# Mutating a minibinder against a DUF2922 domain-containing protein

Target, a DUF2922 domain-containing protein from Lactobacillales: MRVLCLIEKVEGNQITLYNPETQNNITLSVPDDEIDIYESALKEAEDESLFVDGFNEPAFALVYYDTETENISFEGE

Starting minibinder, 87 residues: SELERQLAAKKEEIRNEARKFKEASKNGASKSTRKDMMKNLKRLFAEFYVLAIKILEEQGAGDIEEEAKAMFIAMWSEAFEIILSNN

Folding the sequences together gives this model.
């Protein structure tokens, strides 16, 4: 089952996801070659300059988490 | 529908959190406090997006993700205007 989650933290090889349906956090280990992708998505979403320059396109670090396979995918994957 | 009522309530939660963020910023809240409020606001937006998708699925929309993104962007713009307003 795939659920939409928000990336809230990336530390080393661990990612913390917020599940808005359960309102709970999930912490997972991710492969080394995927870390940069998740860090980039989170960093883009943490750029608070969007609140200084008026309306800009929002950046949220949203991913799908598959509860059966424990895989993470972006929209369209 | 019940999902539409839940969405309206979620919109009001987002508006209230945006107002609290604006007020805290005006009162000189710490960086840590503002970061926590922004984290909470982003969680509310994730919840809003889930509700938007469920509503569009219930309505039989053709491109659910495109329409849900449009709803998300509109709500984000509204929250932005609240945070940056001088009122």
């Amino acid at each position: 089952m795939r659920v939409l989650c928000l990336i809230e933290k990336v530390e080393g090889n661990q990612i913390t996801l917020y599940n808005p349906e359960t309102q709970n956090n999930i912490t997972l280990s991710v492969p080394d070659d995927e870390i940069d992708i998740y860090e980039s998505a989170l960093k883009e979403a943490e750029d608070e300059s969007l609140f200084v320059d008026g309306f800009n396109e929002p950046a949220f670090a949203l991913v799908y988490y598959d509860t059966e396979t424990e895989n993470i995918s972006f929209e369209g994957e | 529908s019940e999902l539409e009522r839940q969405l309206a309530a979620k919109k009001e939660e987002i508006r209230n959190e945006a107002r609290k963020f604006k007020e805290a910023s005006k009162n000189g809240a710490s960086k840590s406090t503002r970061k926590d409020m922004m984290k909470n606001l982003k969680r509310l937006f994730a919840e809003f997006y889930v509700l938007a998708i469920k509503i569009l699925e219930e309505q039989g929309a053709g491109d659910i993700e495109e329409e849900a993104k449009a709803m998300f962007i509109a709500m984000w713009s509204e929250a932005f205007e609240i945070i940056l307003s001088n009122n």

The site includes a strand surface carrying target L4, L6, E8, Y18, L62, Y64 and E75, loops carrying target P20, E21, P58 and F60, and a helical stretch where target E46 and E48 lie near the hydrophobic target L50 and F51. The starting binder meets it with helices 2 and 3.

All structures and mutation effects here are computed, not measured. Each mutant is compared with the template, meaning the best design so far. Residues belong to the binder unless marked as the target's.

## Helix 2 across the site

Problem: Is K54R a good idea or a bad idea for binding?

Solution: Neither, really; predicted binding holds steady. On helix 2, K54 only grazes target E21, while arginine forms a salt bridge with it. The charge pair brings no clear advantage, so K54 stays.

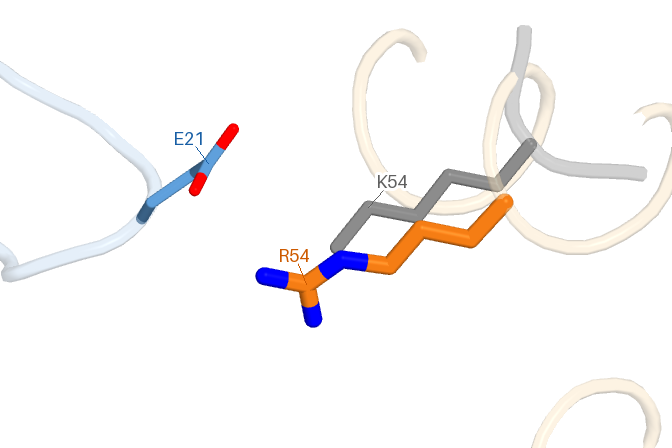
K54R beside target E21, with the old side chain gray, the new one orange and the target blue. Here and below, any dashes link polar atoms that lie close in one sampled model; the text counts only contacts that most of the models share.

Problem: Is the M38Y mutant worth pursuing?

Solution: Not for binding, which is predicted to be unchanged. M38 on helix 2 has no consistent partner. Tyrosine hydrogen-bonds to the backbone of target A45 and rests against target E48 and F51, yet these added contacts do not earn it a place in the template.

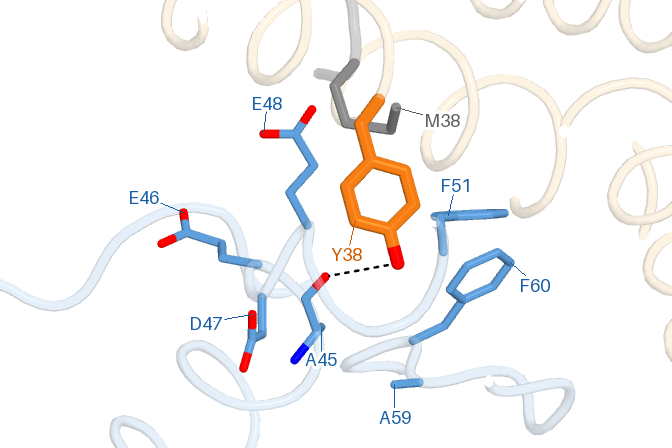
M38Y with target A45, E48 and F51.

Problem: Would R43M tighten or loosen the grip on the target?

Solution: Loosen it, the prediction says. R43 on helix 2 forms a salt bridge with target E8, hydrogen-bonds to target N25 and lies against target Y18. Methionine keeps only the last contact, suggesting that the charged tip matters. R43 stays.

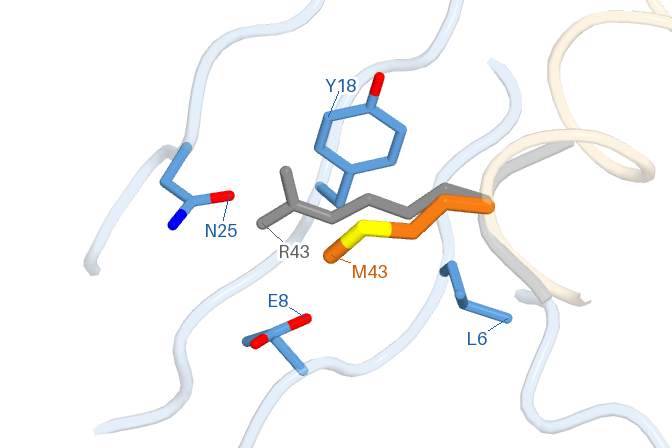
R43M with target E8, Y18 and N25.

Problem: What does Y49N do to affinity?

Solution: Nothing meaningful; computed affinity holds steady. Y49 on helix 2 leans on target L4, which the shorter asparagine hardly reaches, while A46 gains contact with target L6. The ring appears dispensable here, though the template keeps it.

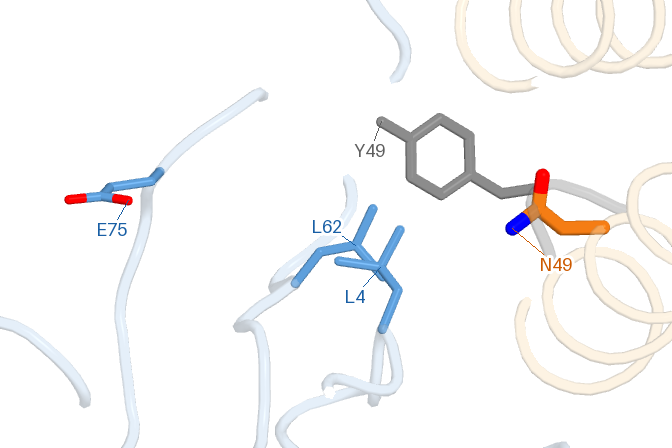
Y49N with target L4, L62 and E75.

## Around the target's helical stretch

Problem: Is F80R likely to be harmful to binding?

Solution: No, it is predicted to be highly beneficial. F80 on helix 3 sits against target L50, F51, G54 and F55. Arginine keeps only the contact with target G54 and adds a hydrogen bond to its backbone. A flexible, positive side chain may suit this acid-rich stretch better than a rigid ring. F80R enters the template.

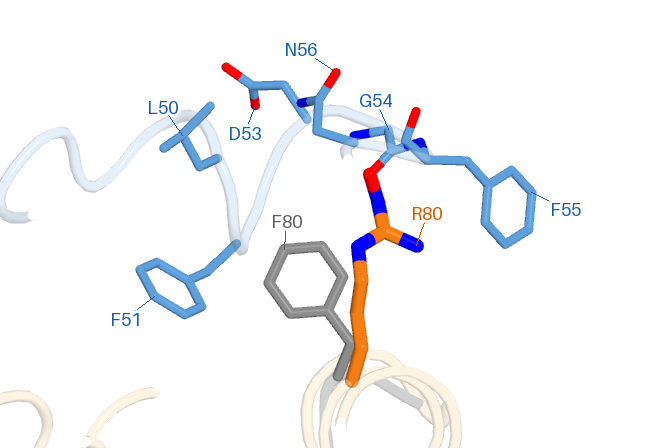
F80R with target L50, F51, D53, G54 and F55.

Problem: Does K42R damage binding to the target?

Solution: It doesn't; modelled binding improves. K42 on helix 2 hydrogen-bonds to the backbone of target A45 and touches target F60. Arginine bonds instead to the backbone of target I7 and lies against target L6, A45 and F60, so its broad, flat tip plausibly fills the space better.

Elsewhere, F21 and R34 reach target E48 and M38 reaches target E46, while E47 loses target Q23. K42R joins F80R in the template.

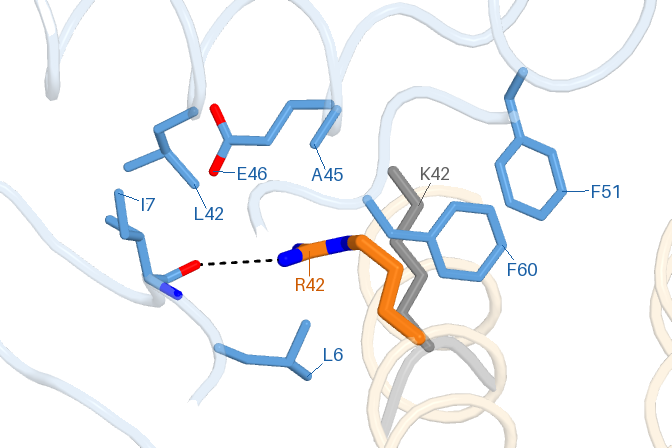
K42R with target L6, I7, A45 and F60.

Problem: And R42M, good idea or bad idea for binding?

Solution: Bad idea; predicted binding drops. Methionine touches target L6 and F51 but gives up target A45 and F60, and its side chain cannot donate the hydrogen bond to target I7. Those losses apparently outweigh the gains, including a salt bridge between K39 and target E46. R42 stays.

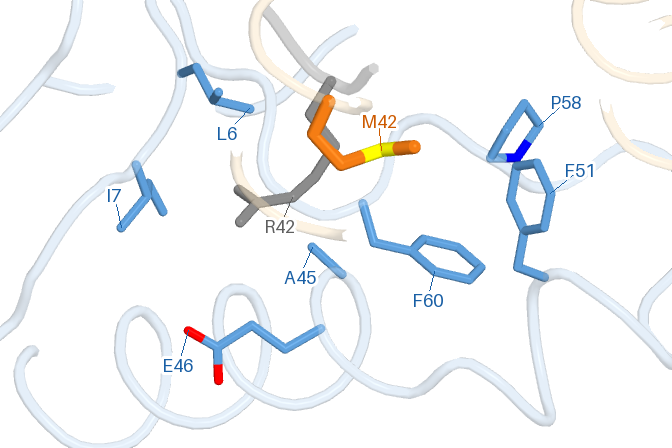
R42M with target L6, I7, A45, F51 and F60.

## The rim and the centre

Problem: Is the I53L mutant worth pursuing?

Solution: Not for binding; the prediction is about the same. Either side chain at this helix 2 position only brushes target Y64. Elsewhere, R43 settles against target E8, while packing is lost at target E21 and V52. I53 remains.

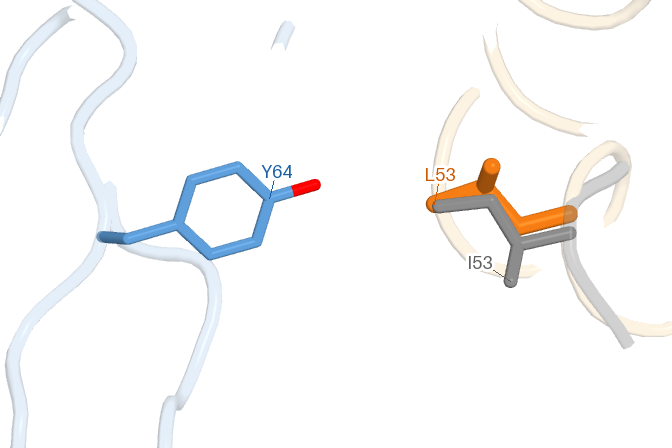
I53L beside target Y64.

Problem: Would L84N tighten or loosen the grip?

Solution: Neither is expected. Near the end of helix 3, asparagine trades leucine's contact with target V52 for a hydrogen bond to the backbone of target F51. F45, I73 and W76 also gain contacts, without a net benefit. The template keeps L84.

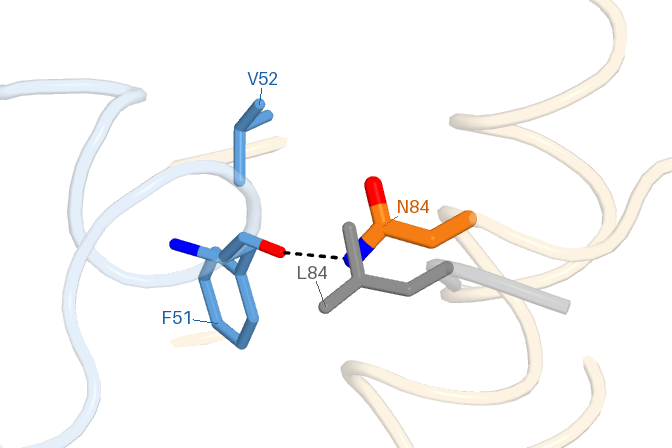
L84N with target F51 and V52.

Problem: What does A46W do to affinity?

Solution: It lowers predicted affinity sharply. A46 on helix 2 sits directly against target P20. The mutant cannot be placed reliably on the target, so its contacts are unknown. A reasonable inference is that tryptophan is too bulky for a space that fits a methyl group. A46 stays.

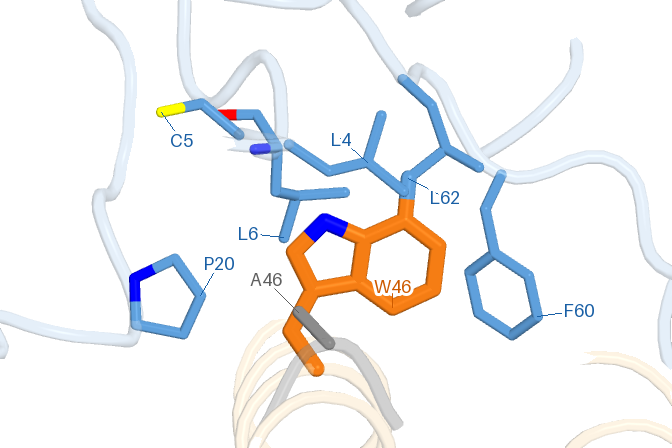
A46W with target L4, L6, P20, F60 and L62.

Problem: Is R80K likely to be harmful to binding?

Solution: No, it is predicted to be neutral. In the current template, R80 hydrogen-bonds to the backbone of target V52. Lysine instead lies against target F51, as do F21 and L84, while W76 reaches target L50. Length and positive charge may therefore matter more than one particular bond. R80 is retained.

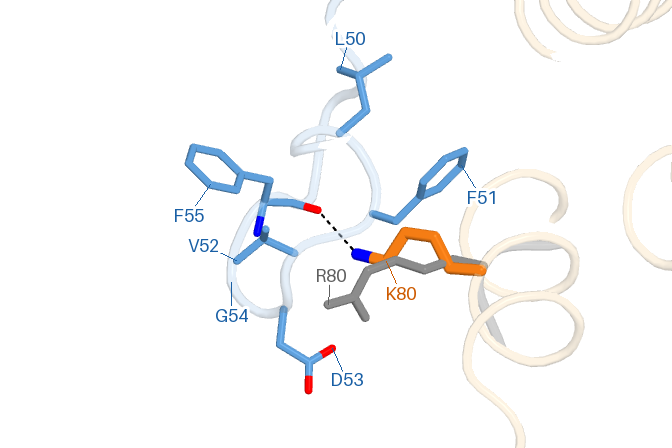
R80K with target L50, F51, V52 and D53.

Problem: Does R43L damage binding to the target?

Solution: It does; modelled binding suffers badly. Leucine contacts target L6 and Y18, and K39 moves against target E8, but the salt bridge from position 43 is gone. As with methionine, hydrophobic contact seems a poor substitute for that charge pair. The contacts do not explain why leucine costs more. R43 stays.

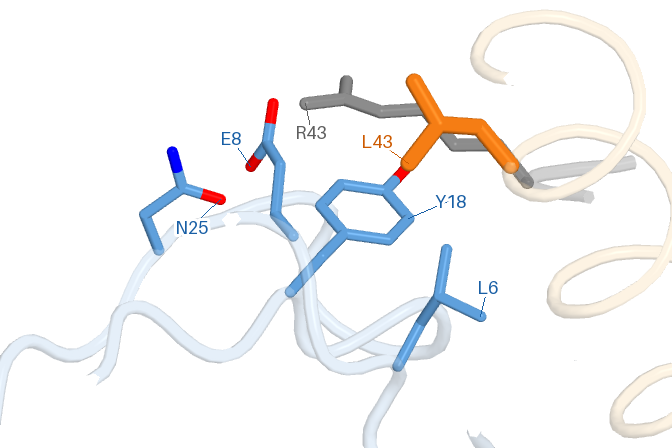
R43L with target L6, E8 and Y18.

## Helix 3 and the end of helix 2

Problem: Is W76M a good idea or a bad idea for binding?

Solution: Neither; computed binding hardly moves. W76 on helix 3 covers target P58 and F60, whereas methionine merely skims target L50, and M38 loses target E46. The contacts leave it unclear why this is tolerated. The template keeps W76.

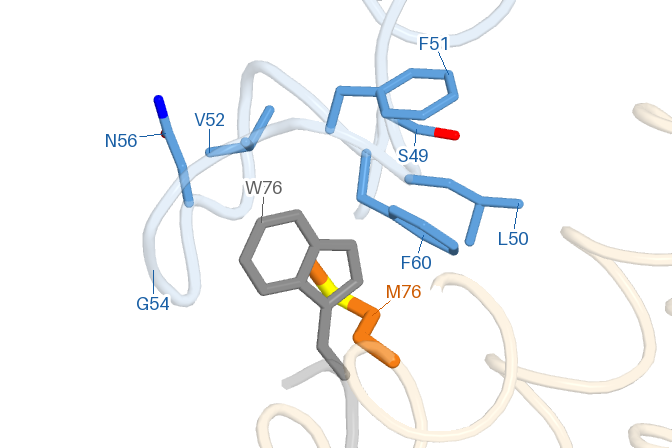
W76M with target L50, F51 and F60.

Problem: Is K54R worth pursuing on the current template?

Solution: Not for binding, which is again predicted to be unchanged. Here K54 already forms a salt bridge with target E21 and lies against it. Arginine preserves the bridge without the packing, and L84 loses target V52. The two positive residues look interchangeable, and K54 remains.

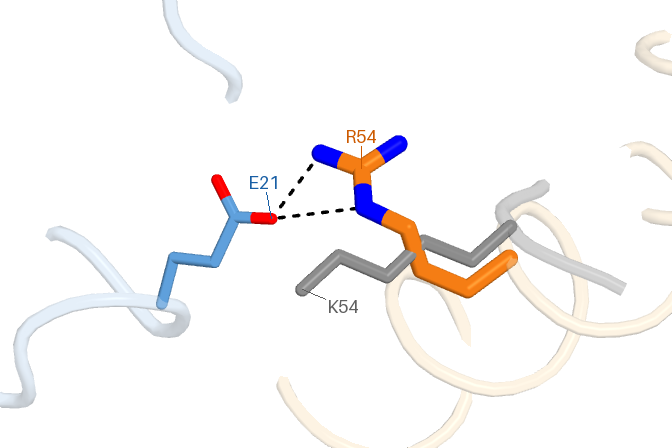
K54R beside target E21.

Problem: Would L84I tighten or loosen the grip?

Solution: Neither, by the prediction. Isoleucine scarcely reaches target V52, where leucine rests. Taken with L84N, this suggests that position 84 makes few demands on shape or polarity. L84 stays.

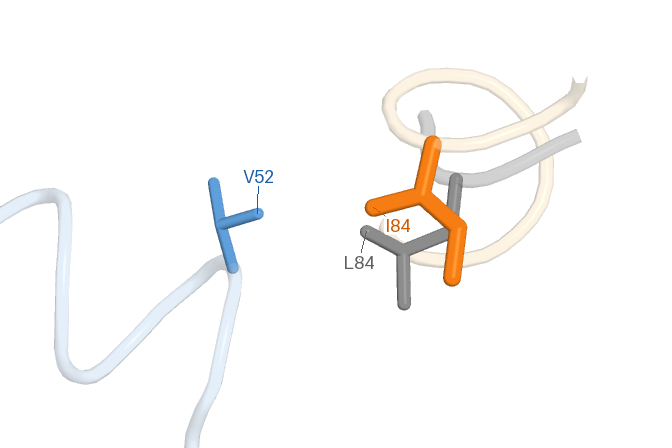
L84I beside target V52.

Problem: What does E65K do to affinity?

Solution: Nothing meaningful; predicted affinity is steady. E65 on helix 3 hydrogen-bonds to target Y64. Lysine gives that up and only grazes target E75 and G76, while packing shifts elsewhere. The reversed charge forms no salt bridge, which may be why it brings no gain. E65 is retained.

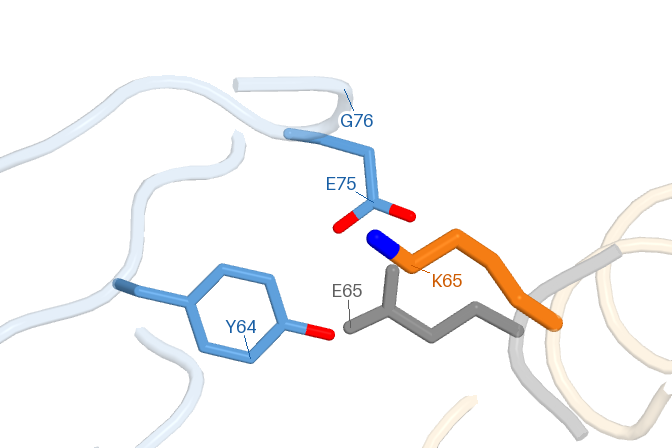
E65K with target Y64, E75 and G76.

## The loops bearing target P20 and F60

Problem: Is E47Q likely to be harmful to binding?

Solution: No, it is expected to be neutral. On helix 2, glutamine keeps glutamate's hydrogen bond to target Y18 and its contact with target P20. Shape and hydrogen bonding thus appear to count for more than charge here. E47 remains.

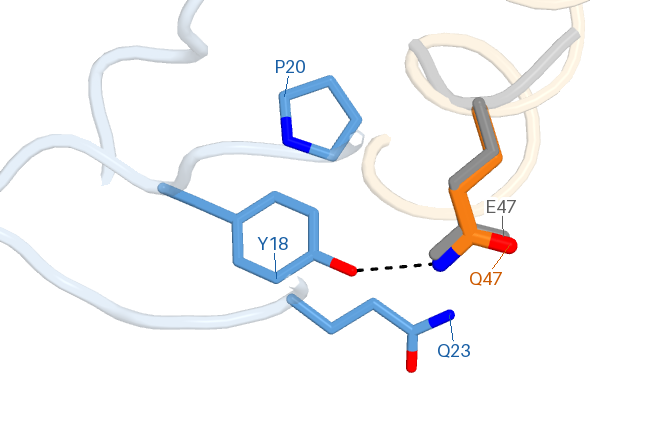
E47Q with target Y18, P20 and Q23.

Problem: Does F45S damage binding to the target?

Solution: It doesn't; modelled binding is stable. Though much smaller, serine still touches target F60 from helix 2. R42 gains a hydrogen bond to the backbone of target A45, E47 reaches target Q23 and R80 reaches target G54, which may offset the missing ring. F45 stays.

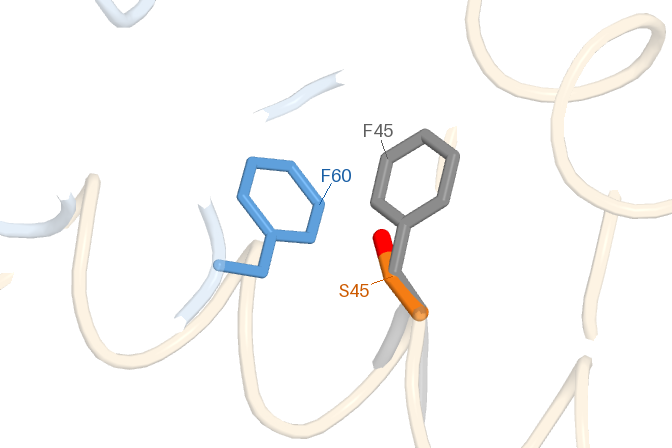
F45S beside target F60.

Problem: Is F72L a good idea or a bad idea for binding?

Solution: Good idea; predicted affinity rises. F72 on helix 3 contacts target P58, F60 and L62, and leucine keeps only target F60. Y49 now reaches target L62, K69 forms a salt bridge with target E75 and R43 settles against target E8. Meanwhile R42 loses target F60, and V50 and K54 lose packing against target E21. The smaller side chain may let its neighbours seat better, though the contacts alone do not establish this. F72L enters the template.

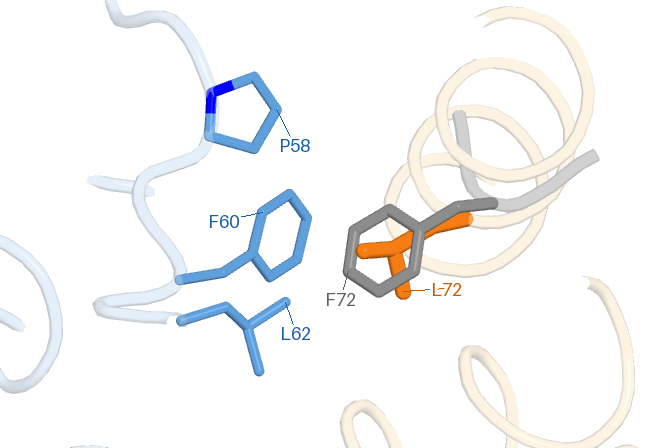
F72L with target P58, F60 and L62.

## The whole interface

The best design carries K42R, F72L and F80R. It has a confidently modelled interface and is predicted to bind far better than the start.

Its sequence: SELERQLAAKKEEIRNEARKFKEASKNGASKSTRKDMMKNLRRLFAEFYVLAIKILEEQGAGDIEEEAKAMLIAMWSEAREIILSNN

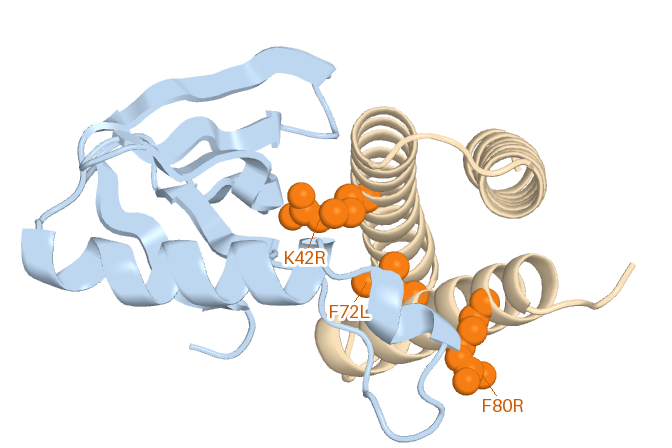
The final complex, with the target pale blue, the binder pale orange and K42R, F72L and F80R as orange spheres.

The predictions favor a binder anchored by the middle of helix 2. Arginine suits position 42, where it reaches the backbone of target I7, and position 43, where it pairs with target E8 and lies on target Y18. Small alanine suits position 46, against target P20. On helix 3, they favor leucine over phenylalanine at 72, beside target F60, and a long, positive side chain at 80, near target F51, with arginine and lysine about equal.

Positions 38, 45, 47, 49, 53, 54, 65, 76 and 84 tolerate the single mutations tried, so a contact gained or lost is by itself a weak guide to predicted binding. The choices to avoid, by these predictions, are hydrophobic replacements for R42 or R43, a bulky residue at 46, and phenylalanine at 80.